# Mutating a nanobody against an HNH endonuclease

Target, an HNH endonuclease from Cyanophyceae (possibly a single domain): MPMQRERYPDDWDAIALQIKTEAGWKCQECGRECRRSGETLSDFIDRVVTETPSQLLDEIIDKPARFILTVAHLNHIPEDCRRENLKALCSVCHCRYDLKAMARKKRLKREYHGQQRLFDLDN

Starting binder, a 118-residue nanobody: QVQLQESGGGLVQPGGSLRLSCIASGRTSSIYILGWFRQVPGKERTFVSGIRWSDGSPYYVNSVKGRFTISRDRAKNTVYLQMNSLKPEDTAVYYCAAIVLEPLKLYWGQGTQVTVSS

This is the structural model for those sequences.
């Protein structure tokens, strides 16, 4: 989903950074360690290598984008930046959360023949 | 490519000692961390100890601190793991591992069995 920046508050970057920092740079769904803002991949490996199983280390190397922490709006409304509506999710969990919401919206549209507006949140 | 060759595993009683060696060959100039992981059957390989090759800084998992000592011979591209005060919980296959940069990759040796039993 492309980012609709005009729907986000002017201070969104600061809000998102606060949420990620309060989450300890870990995904709040699966618990995976994520890269901090400004951290190189080698610095990230230095930080996590002693606690990272080999299969996860292979994934860090092969698919590093999976270890980027993002902030999801739980109701998919970008204007709603209340703390209880925001969750720090790795890109994998964020994508899964969005796909579940899309599948629910498609089912509801099919049941009621097409007036339900699809709400998009991303980036 | 980096190739890794381990040696030094074996059977030892609790409280005993072993010394593992790992020789790195190939494109060794890009090695970032050289060290050891271990694997118990049915579980993933987990970090044990390693050396950051640029400055020799050692890393240890908490469970081995004070008992294991990692060292290196830079001229031979060799890392050593001195394992003292061995416990049955240290029983595993020990793999030499190299994390290299540019590109970032992880290389493995073939493993050497360490068995600590009474």
């Amino acid at each position: 989903m492309p980012m609709q920046r005009e729907r986000y508050p002017d201070d969104w970057d600061a809000i998102a950074l606060q949420i990620k920092t309060e989450a300890g740079w870990k995904c709040q769904e699966c618990g995976r360690e994520c890269r901090r803002s400004g951290e190189t991949l080698s610095d990230f490996i230095d930080r996590v290598v002693t606690e990272t199983p080999s299969q996860l280390l292979d994934e860090i190397i092969d698919k590093p984008a999976r270890f980027i922490l993002t902030v999801a709006h739980l109701n998919h409304i970008p204007e709603d930046c209340r703390r209880e509506n925001l969750k720090a999710l790795c890109s994998v969990c964020h994508c899964r959360y969005d796909l579940k919401a899309m599948a629910r919206k498609k089912r509801l549209k099919r049941e009621y023949h097409g007036q339900q507006r699809l709400f998009d949140l991303d980036n | 490519q980096v190739q890794l060759q381990e040696s030094g595993g074996g059977l030892v009683q609790p409280g005993g000692s072993l010394r593992l060696s790992c020789i790195a060959s190939g494109r060794t100039s890009s090695i970032y961390i050289l060290g050891w992981f271990r694997q118990v059957p049915g579980k993933e390989r987990t970090f044990v100890s390693g050396i950051r090759w640029s400055d020799g800084s050692p890393y240890y998992v908490n469970s081995v601190k004070g008992r294991f000592t990692i060292s290196r011979d830079r001229a031979k591209n060799t890392v050593y793991l001195q394992m003292n005060s061995l416990k049955p919980e240290d029983t595993a296959v020990y793999y030499c591992a190299a994390i290299v940069l540019e590109p970032l990759k992880l290389y493995w040796g073939q493993g050497t069995q360490v068995t600590v039993s009474s």

The target site is mostly helical, comprising L41, S42, I45, D46, V49, S54, Q55, L56, L57, D58 and I61, with T50, T52 and P53 in loops. Numbering runs sequentially along each chain rather than following an antibody scheme.

The binder's CDR1 and CDR2 meet target D46, while CDR3 lies against hydrophobic residues. Its framework also takes part: F47 rests on target V49 and T50, and F37, E44, R45 and W108 engage the stretch from P53 to L57.

All structures and binding outcomes here come from modelling the complex, not from experiment. Each step mutates the template, meaning the best design so far, and is compared with it.

## Step 1: L106→K

Q: Binder L106, in CDR3, rests against target L57. What happens with lysine there?

A: Predicted binding is weaker, so the template stays. The model cannot place the variant reliably. A charged side chain is probably a poor partner for the hydrophobic L57.

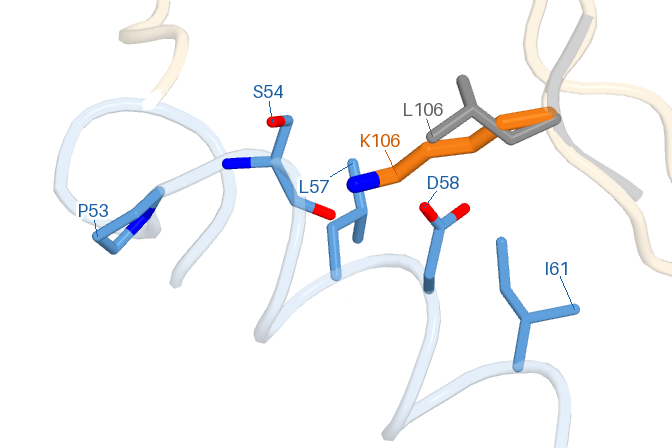
L106→K overlaid on the template's pose near target L57, D58 and I61, with the old side chain gray, the new one orange and target residues blue. Only one of the repeated predictions is pictured each time, with dashes for its possible hydrogen bonds; the text follows the consensus of the predictions, so the two can differ.

## Step 2: K105→V

Q: Binder K105, in CDR3, only grazes target I61. How does valine compare?

A: The variant is far less likely to bind, by the model, and is dropped. Its pose is uncertain, and lysine's faint contact does not explain so large a loss.

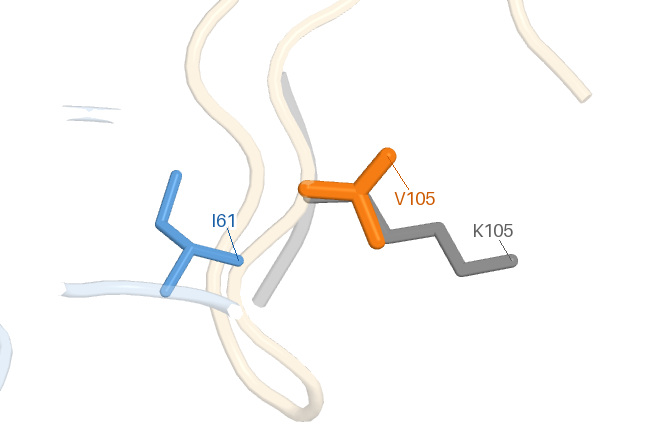
K105→V overlaid on the template's pose, beside target I61.

## Step 3: Y59→M

Q: Binder Y59, in CDR2, hydrogen-bonds to target D46. What does methionine do in its place?

A: The modelled interaction gets stronger, and Y59→M enters the template. M59 gives up the hydrogen bond and lightly brushes D46, V49 and T50. A flexible, nonpolar chain may fit beside V49 and T50 more easily than a rigid ring.

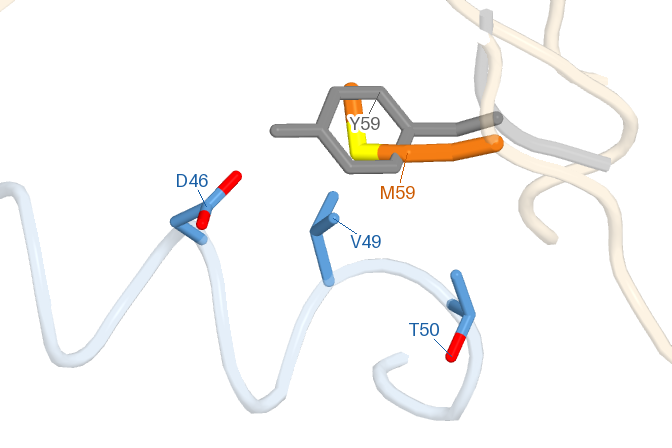
Y59→M with target D46, V49 and T50.

## Step 4: Y32→D + L104→I

Q: Binder Y32, in CDR1, lies against target S42 and D46 and hydrogen-bonds to the S42 backbone. Binder L104, in CDR3, contacts target L41, I45 and I61. What follows from mutating both?

A: Predicted binding is stronger, and both mutations carry forward. I104 keeps leucine's partners and adds S42, while D32 puts a negative charge near the negative D46. Elsewhere, binder I33 settles against D46 and binder E44 loses its packing against Q55. Isoleucine's fit may outweigh the repulsion, but the pair does not separate their effects.

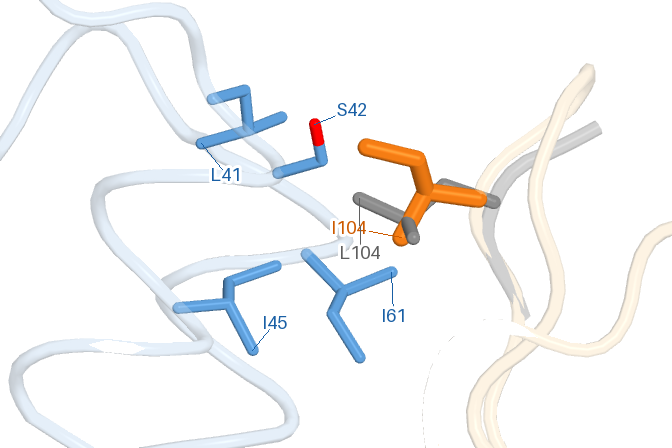
L104→I with target L41, S42, I45 and I61.

## Step 5: K105→R + L106→I

Q: Binder K105 skims target I61, and binder L106 leans on target L57. How do two conservative CDR3 mutations fare?

A: The modelled interaction gets much weaker, leaving the template unchanged. No dependable pose emerges. Charge and hydrophobicity are preserved, so side-chain shape may matter here, though either mutation could be responsible.

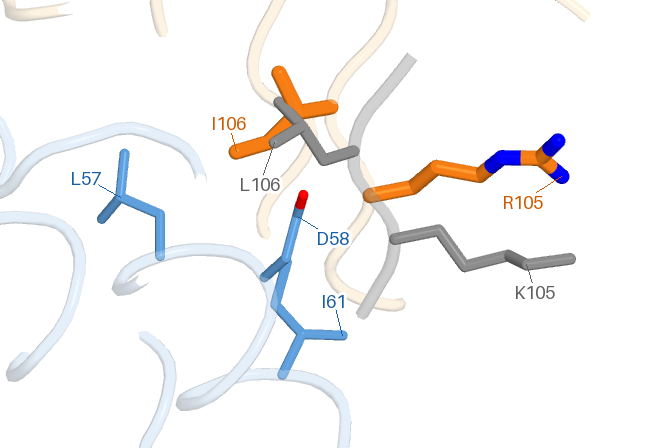
K105→R + L106→I near target L57, D58 and I61.

## Step 6: L101→V

Q: Binder L101, in CDR3, makes only marginal contact with target S42. What is the effect of shortening it to valine?

A: Predicted binding is far weaker, and the template keeps leucine. The model finds no convincing placement. The original contact explains little; L101 may instead help hold the loop in shape.

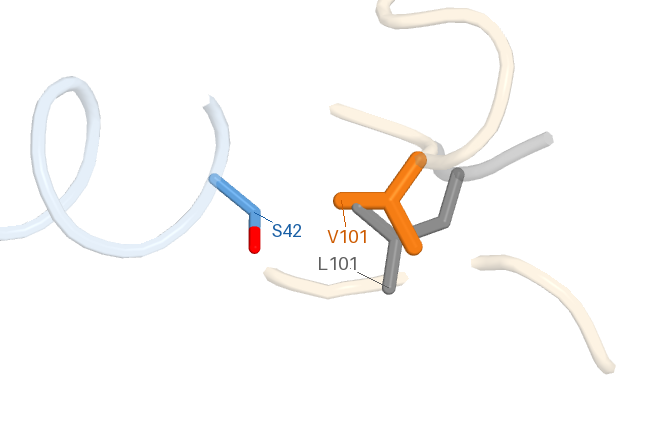
L101→V overlaid on the template's pose, beside target S42.

## Step 7: D32→F

Q: Binder D32 sits close to target D46, which shares its charge. What changes with phenylalanine?

A: By the model, this variant is more likely to bind, and it becomes the template. F32 rests on target S42. Binder R52 now lies snugly against D46, while binder I33 eases away from it. Removing the repulsion and covering the helix with a ring probably both help.

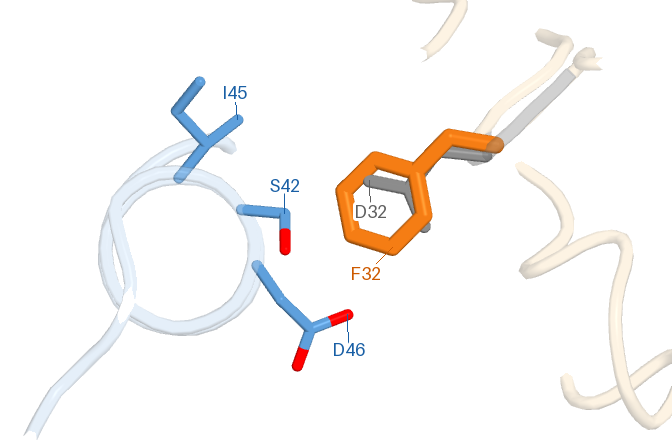
D32→F with target S42, I45 and D46.

## Step 8: R52→W + L101→N

Q: Binder R52, in CDR2, presses against target D46 and forms a salt bridge with it. Binder L101 grazes target S42. How do tryptophan and asparagine compare?

A: The pair is rejected, as predicted binding is much weaker. W52 contacts and hydrogen-bonds to D46, and N101 hydrogen-bonds to S42, but the salt bridge is gone. Losing that charge pair is a plausible cause. So is losing L101, whose replacement was costly in step 6.

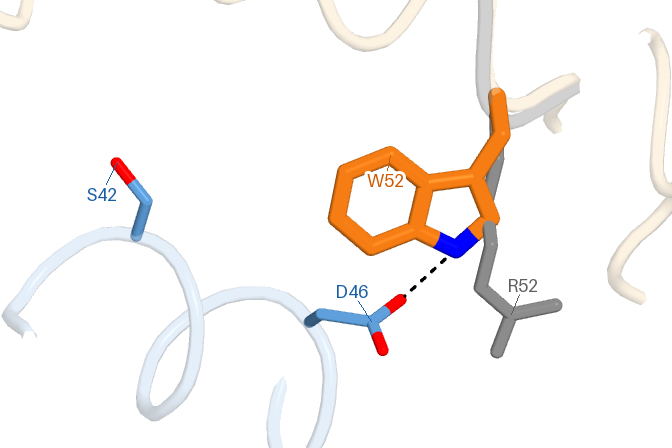
R52→W with target S42 and D46.

## Step 9: R52→L + L106→I

Q: Binder R52 pairs with target D46, and binder L106 touches target L57. What happens with leucine at 52 and isoleucine at 106?

A: The model makes this variant far less likely to bind, so the template stands. The pose is unresolved. Leucine cannot form the salt bridge, but L106→I also appeared in step 5's large loss, so the cause remains ambiguous.

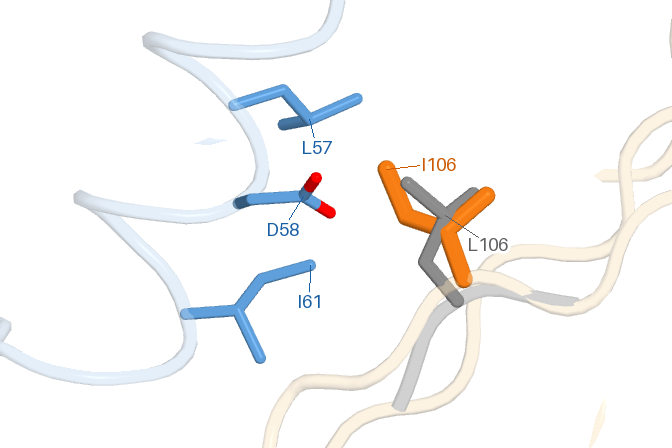
L106→I overlaid on the template's pose, near target L57, D58 and I61.

## Step 10: L106→F

Q: Binder L106 makes a hydrophobic contact with target L57. What does an aromatic ring do there?

A: The modelled interaction gets weaker, and leucine stays. F106 touches L57 and also reaches I61, so lost contact is not the explanation. Together with the lysine result, this suggests the position needs leucine's size and shape as well as its nonpolar character.

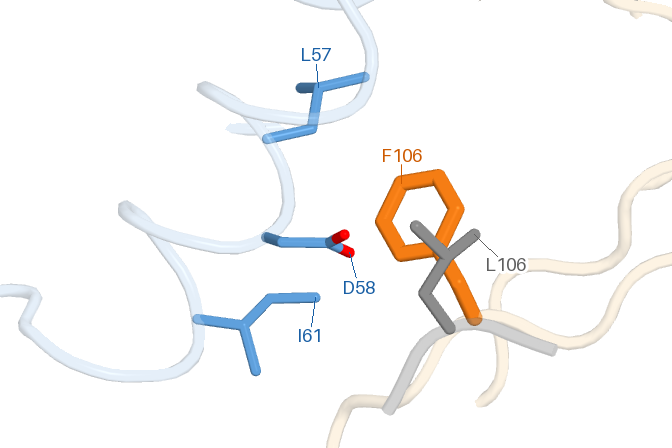
L106→F with target L57, D58 and I61.

## Step 11: F32→Y

Q: Binder F32 lies against target S42. What comes of restoring the original tyrosine?

A: Predicted binding is weaker, so the template retains F32. Y32 hydrogen-bonds to the S42 backbone and contacts S42 and D46, while binder R52 loses its close packing against D46. The added hydroxyl may position the ring where it competes with arginine.

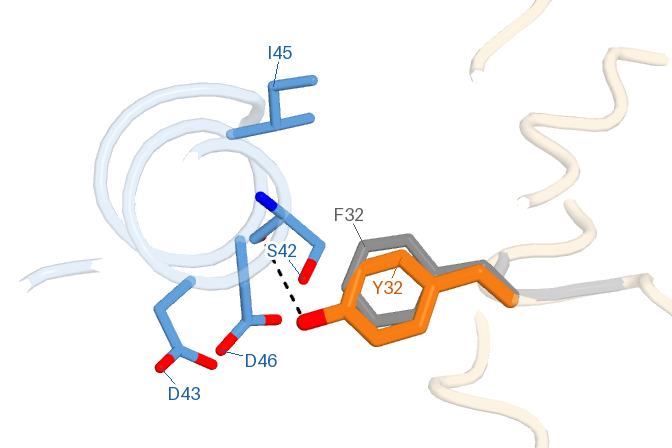
F32→Y with target S42, D43, I45 and D46.

## Step 12: I104→W

Q: Binder I104 nestles among target L41, S42, I45 and I61. How does tryptophan fare?

A: It is less likely to bind, by the model, and is not kept. W104 holds L41, S42 and I45 but loses I61. Binder F32 gains contact with I45 and binder I99 with L57, while R52 no longer packs against D46. The bulky ring seems to shift the surrounding interface.

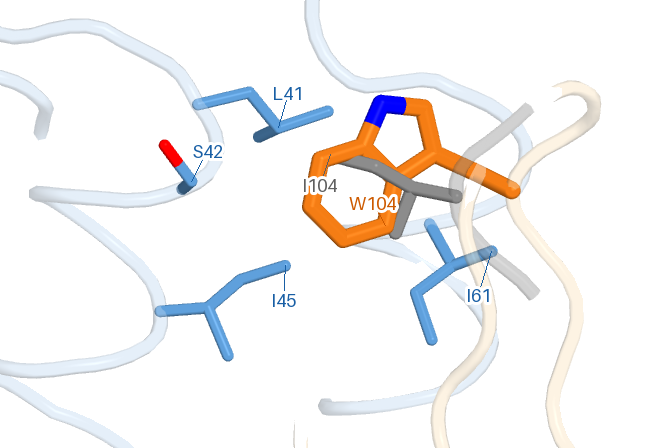
I104→W with target L41, S42, I45 and I61.

## Step 13: I33→Y

Q: Binder I33, in CDR1, just brushes target D46 and V49. What does tyrosine do there?

A: The modelled interaction gets far weaker, and the template is unchanged. Y33 contacts and hydrogen-bonds to D46, at the expense of binder R52's packing there. Crowding around the aspartate may cost more than the new bond supplies.

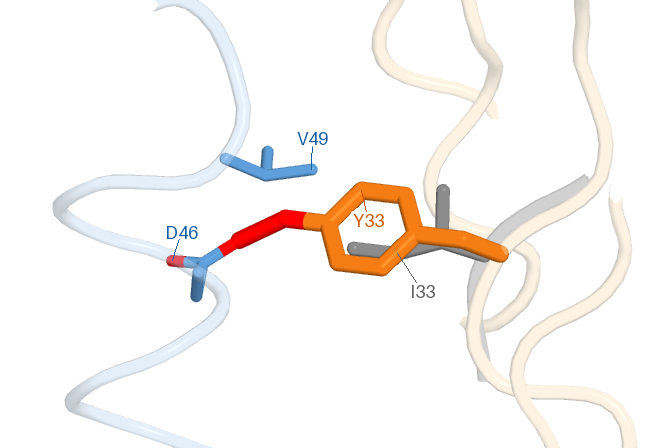
I33→Y with target D46 and V49.

## Step 14: R52→P + I104→V

Q: Binder R52 forms a salt bridge with target D46, and binder I104 contacts target L41, S42, I45 and I61. What follows from proline at 52 and valine at 104?

A: Predicted binding is much weaker, and neither mutation is kept. The model settles on no trustworthy pose. Proline removes the charge and may distort CDR2, while valine offers less hydrophobic surface. Their contributions cannot be separated.

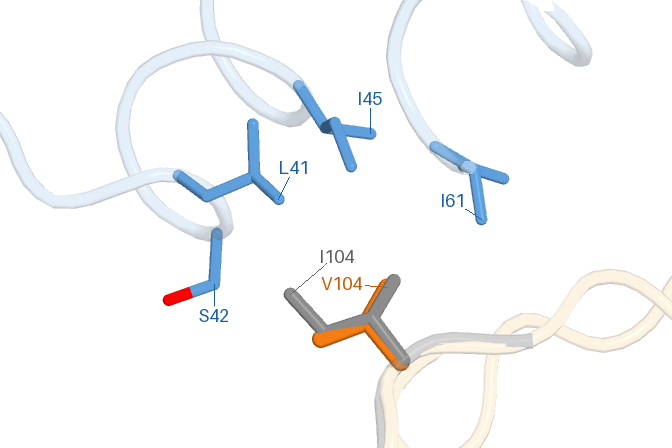
I104→V overlaid on the template's pose, with target L41, S42, I45 and I61.

## Step 15: I33→K

Q: Binder I33 lightly touches target D46 and V49. What happens when lysine takes its place?

A: By the model, binding becomes far less likely, so isoleucine stays. K33 lies against D46 and forms a salt bridge with it. However, binder R52 loses its packing against D46, I104 loses target I45, and R45 loses a hydrogen bond to target S54. As with tyrosine, a longer side chain reaching for D46 appears to disturb the existing fit.

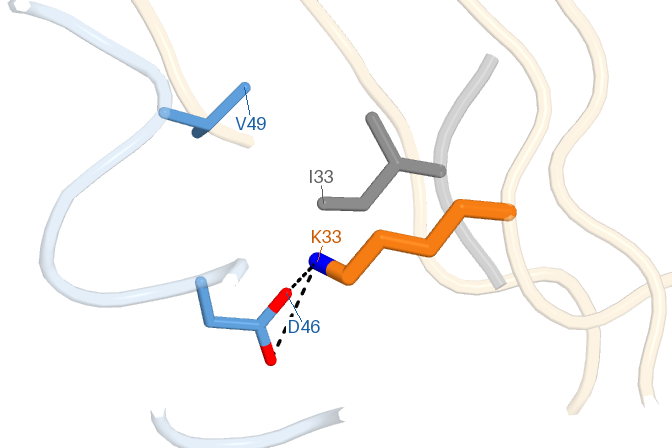
I33→K with target D46 and V49.

## The resulting design

The best design is the template from step 7: QVQLQESGGGLVQPGGSLRLSCIASGRTSSIFILGWFRQVPGKERTFVSGIRWSDGSPMYVNSVKGRFTISRDRAKNTVYLQMNSLKPEDTAVYYCAAIVLEPIKLYWGQGTQVTVSS

It differs from the start by Y32→F + Y59→M + L104→I. Its predicted binding is far stronger than the starting nanobody's, and its interface is modelled with confidence.

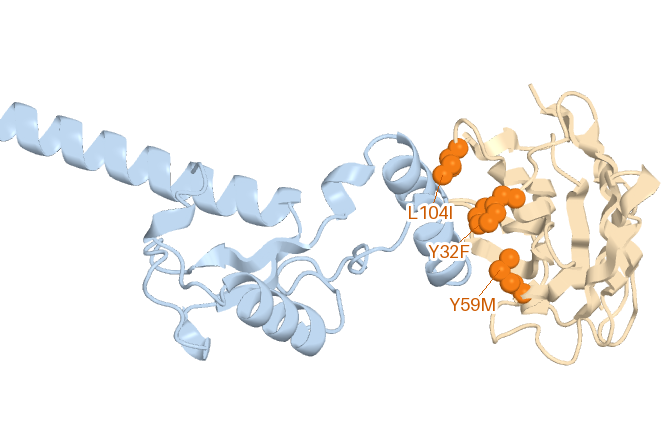
The whole final complex, with the target pale blue, the binder pale orange and side chains that differ from the start as orange spheres.

## What this target wants

Around target D46, the predictions favor a salt bridge from binder R52 with compact or nonpolar neighbors: F32 on target S42, I33 at the edge and M59 on target T50. Every variant lacking R52 fares far worse, though each carries a second mutation. Avoid an acid at 32, and avoid tyrosine at 32, 33 or 59 or lysine at 33, even though these offer extra polar bonds.

On the hydrophobic surface, the predictions favor medium aliphatic side chains: binder I104 against target L41, I45 and I61, and binder L106 against target L57. Aromatic rings at either position, or lysine at 106, weaken predicted binding. Binder L101 and K105 are best retained despite their slight contacts.

The framework completes the modelled interface, with binder F47 on target V49 and T50, F37 on L57, W108 on S54, and E44 and R45 hydrogen-bonding to Q55 and S54. These positions were never mutated, so their preferences remain untested.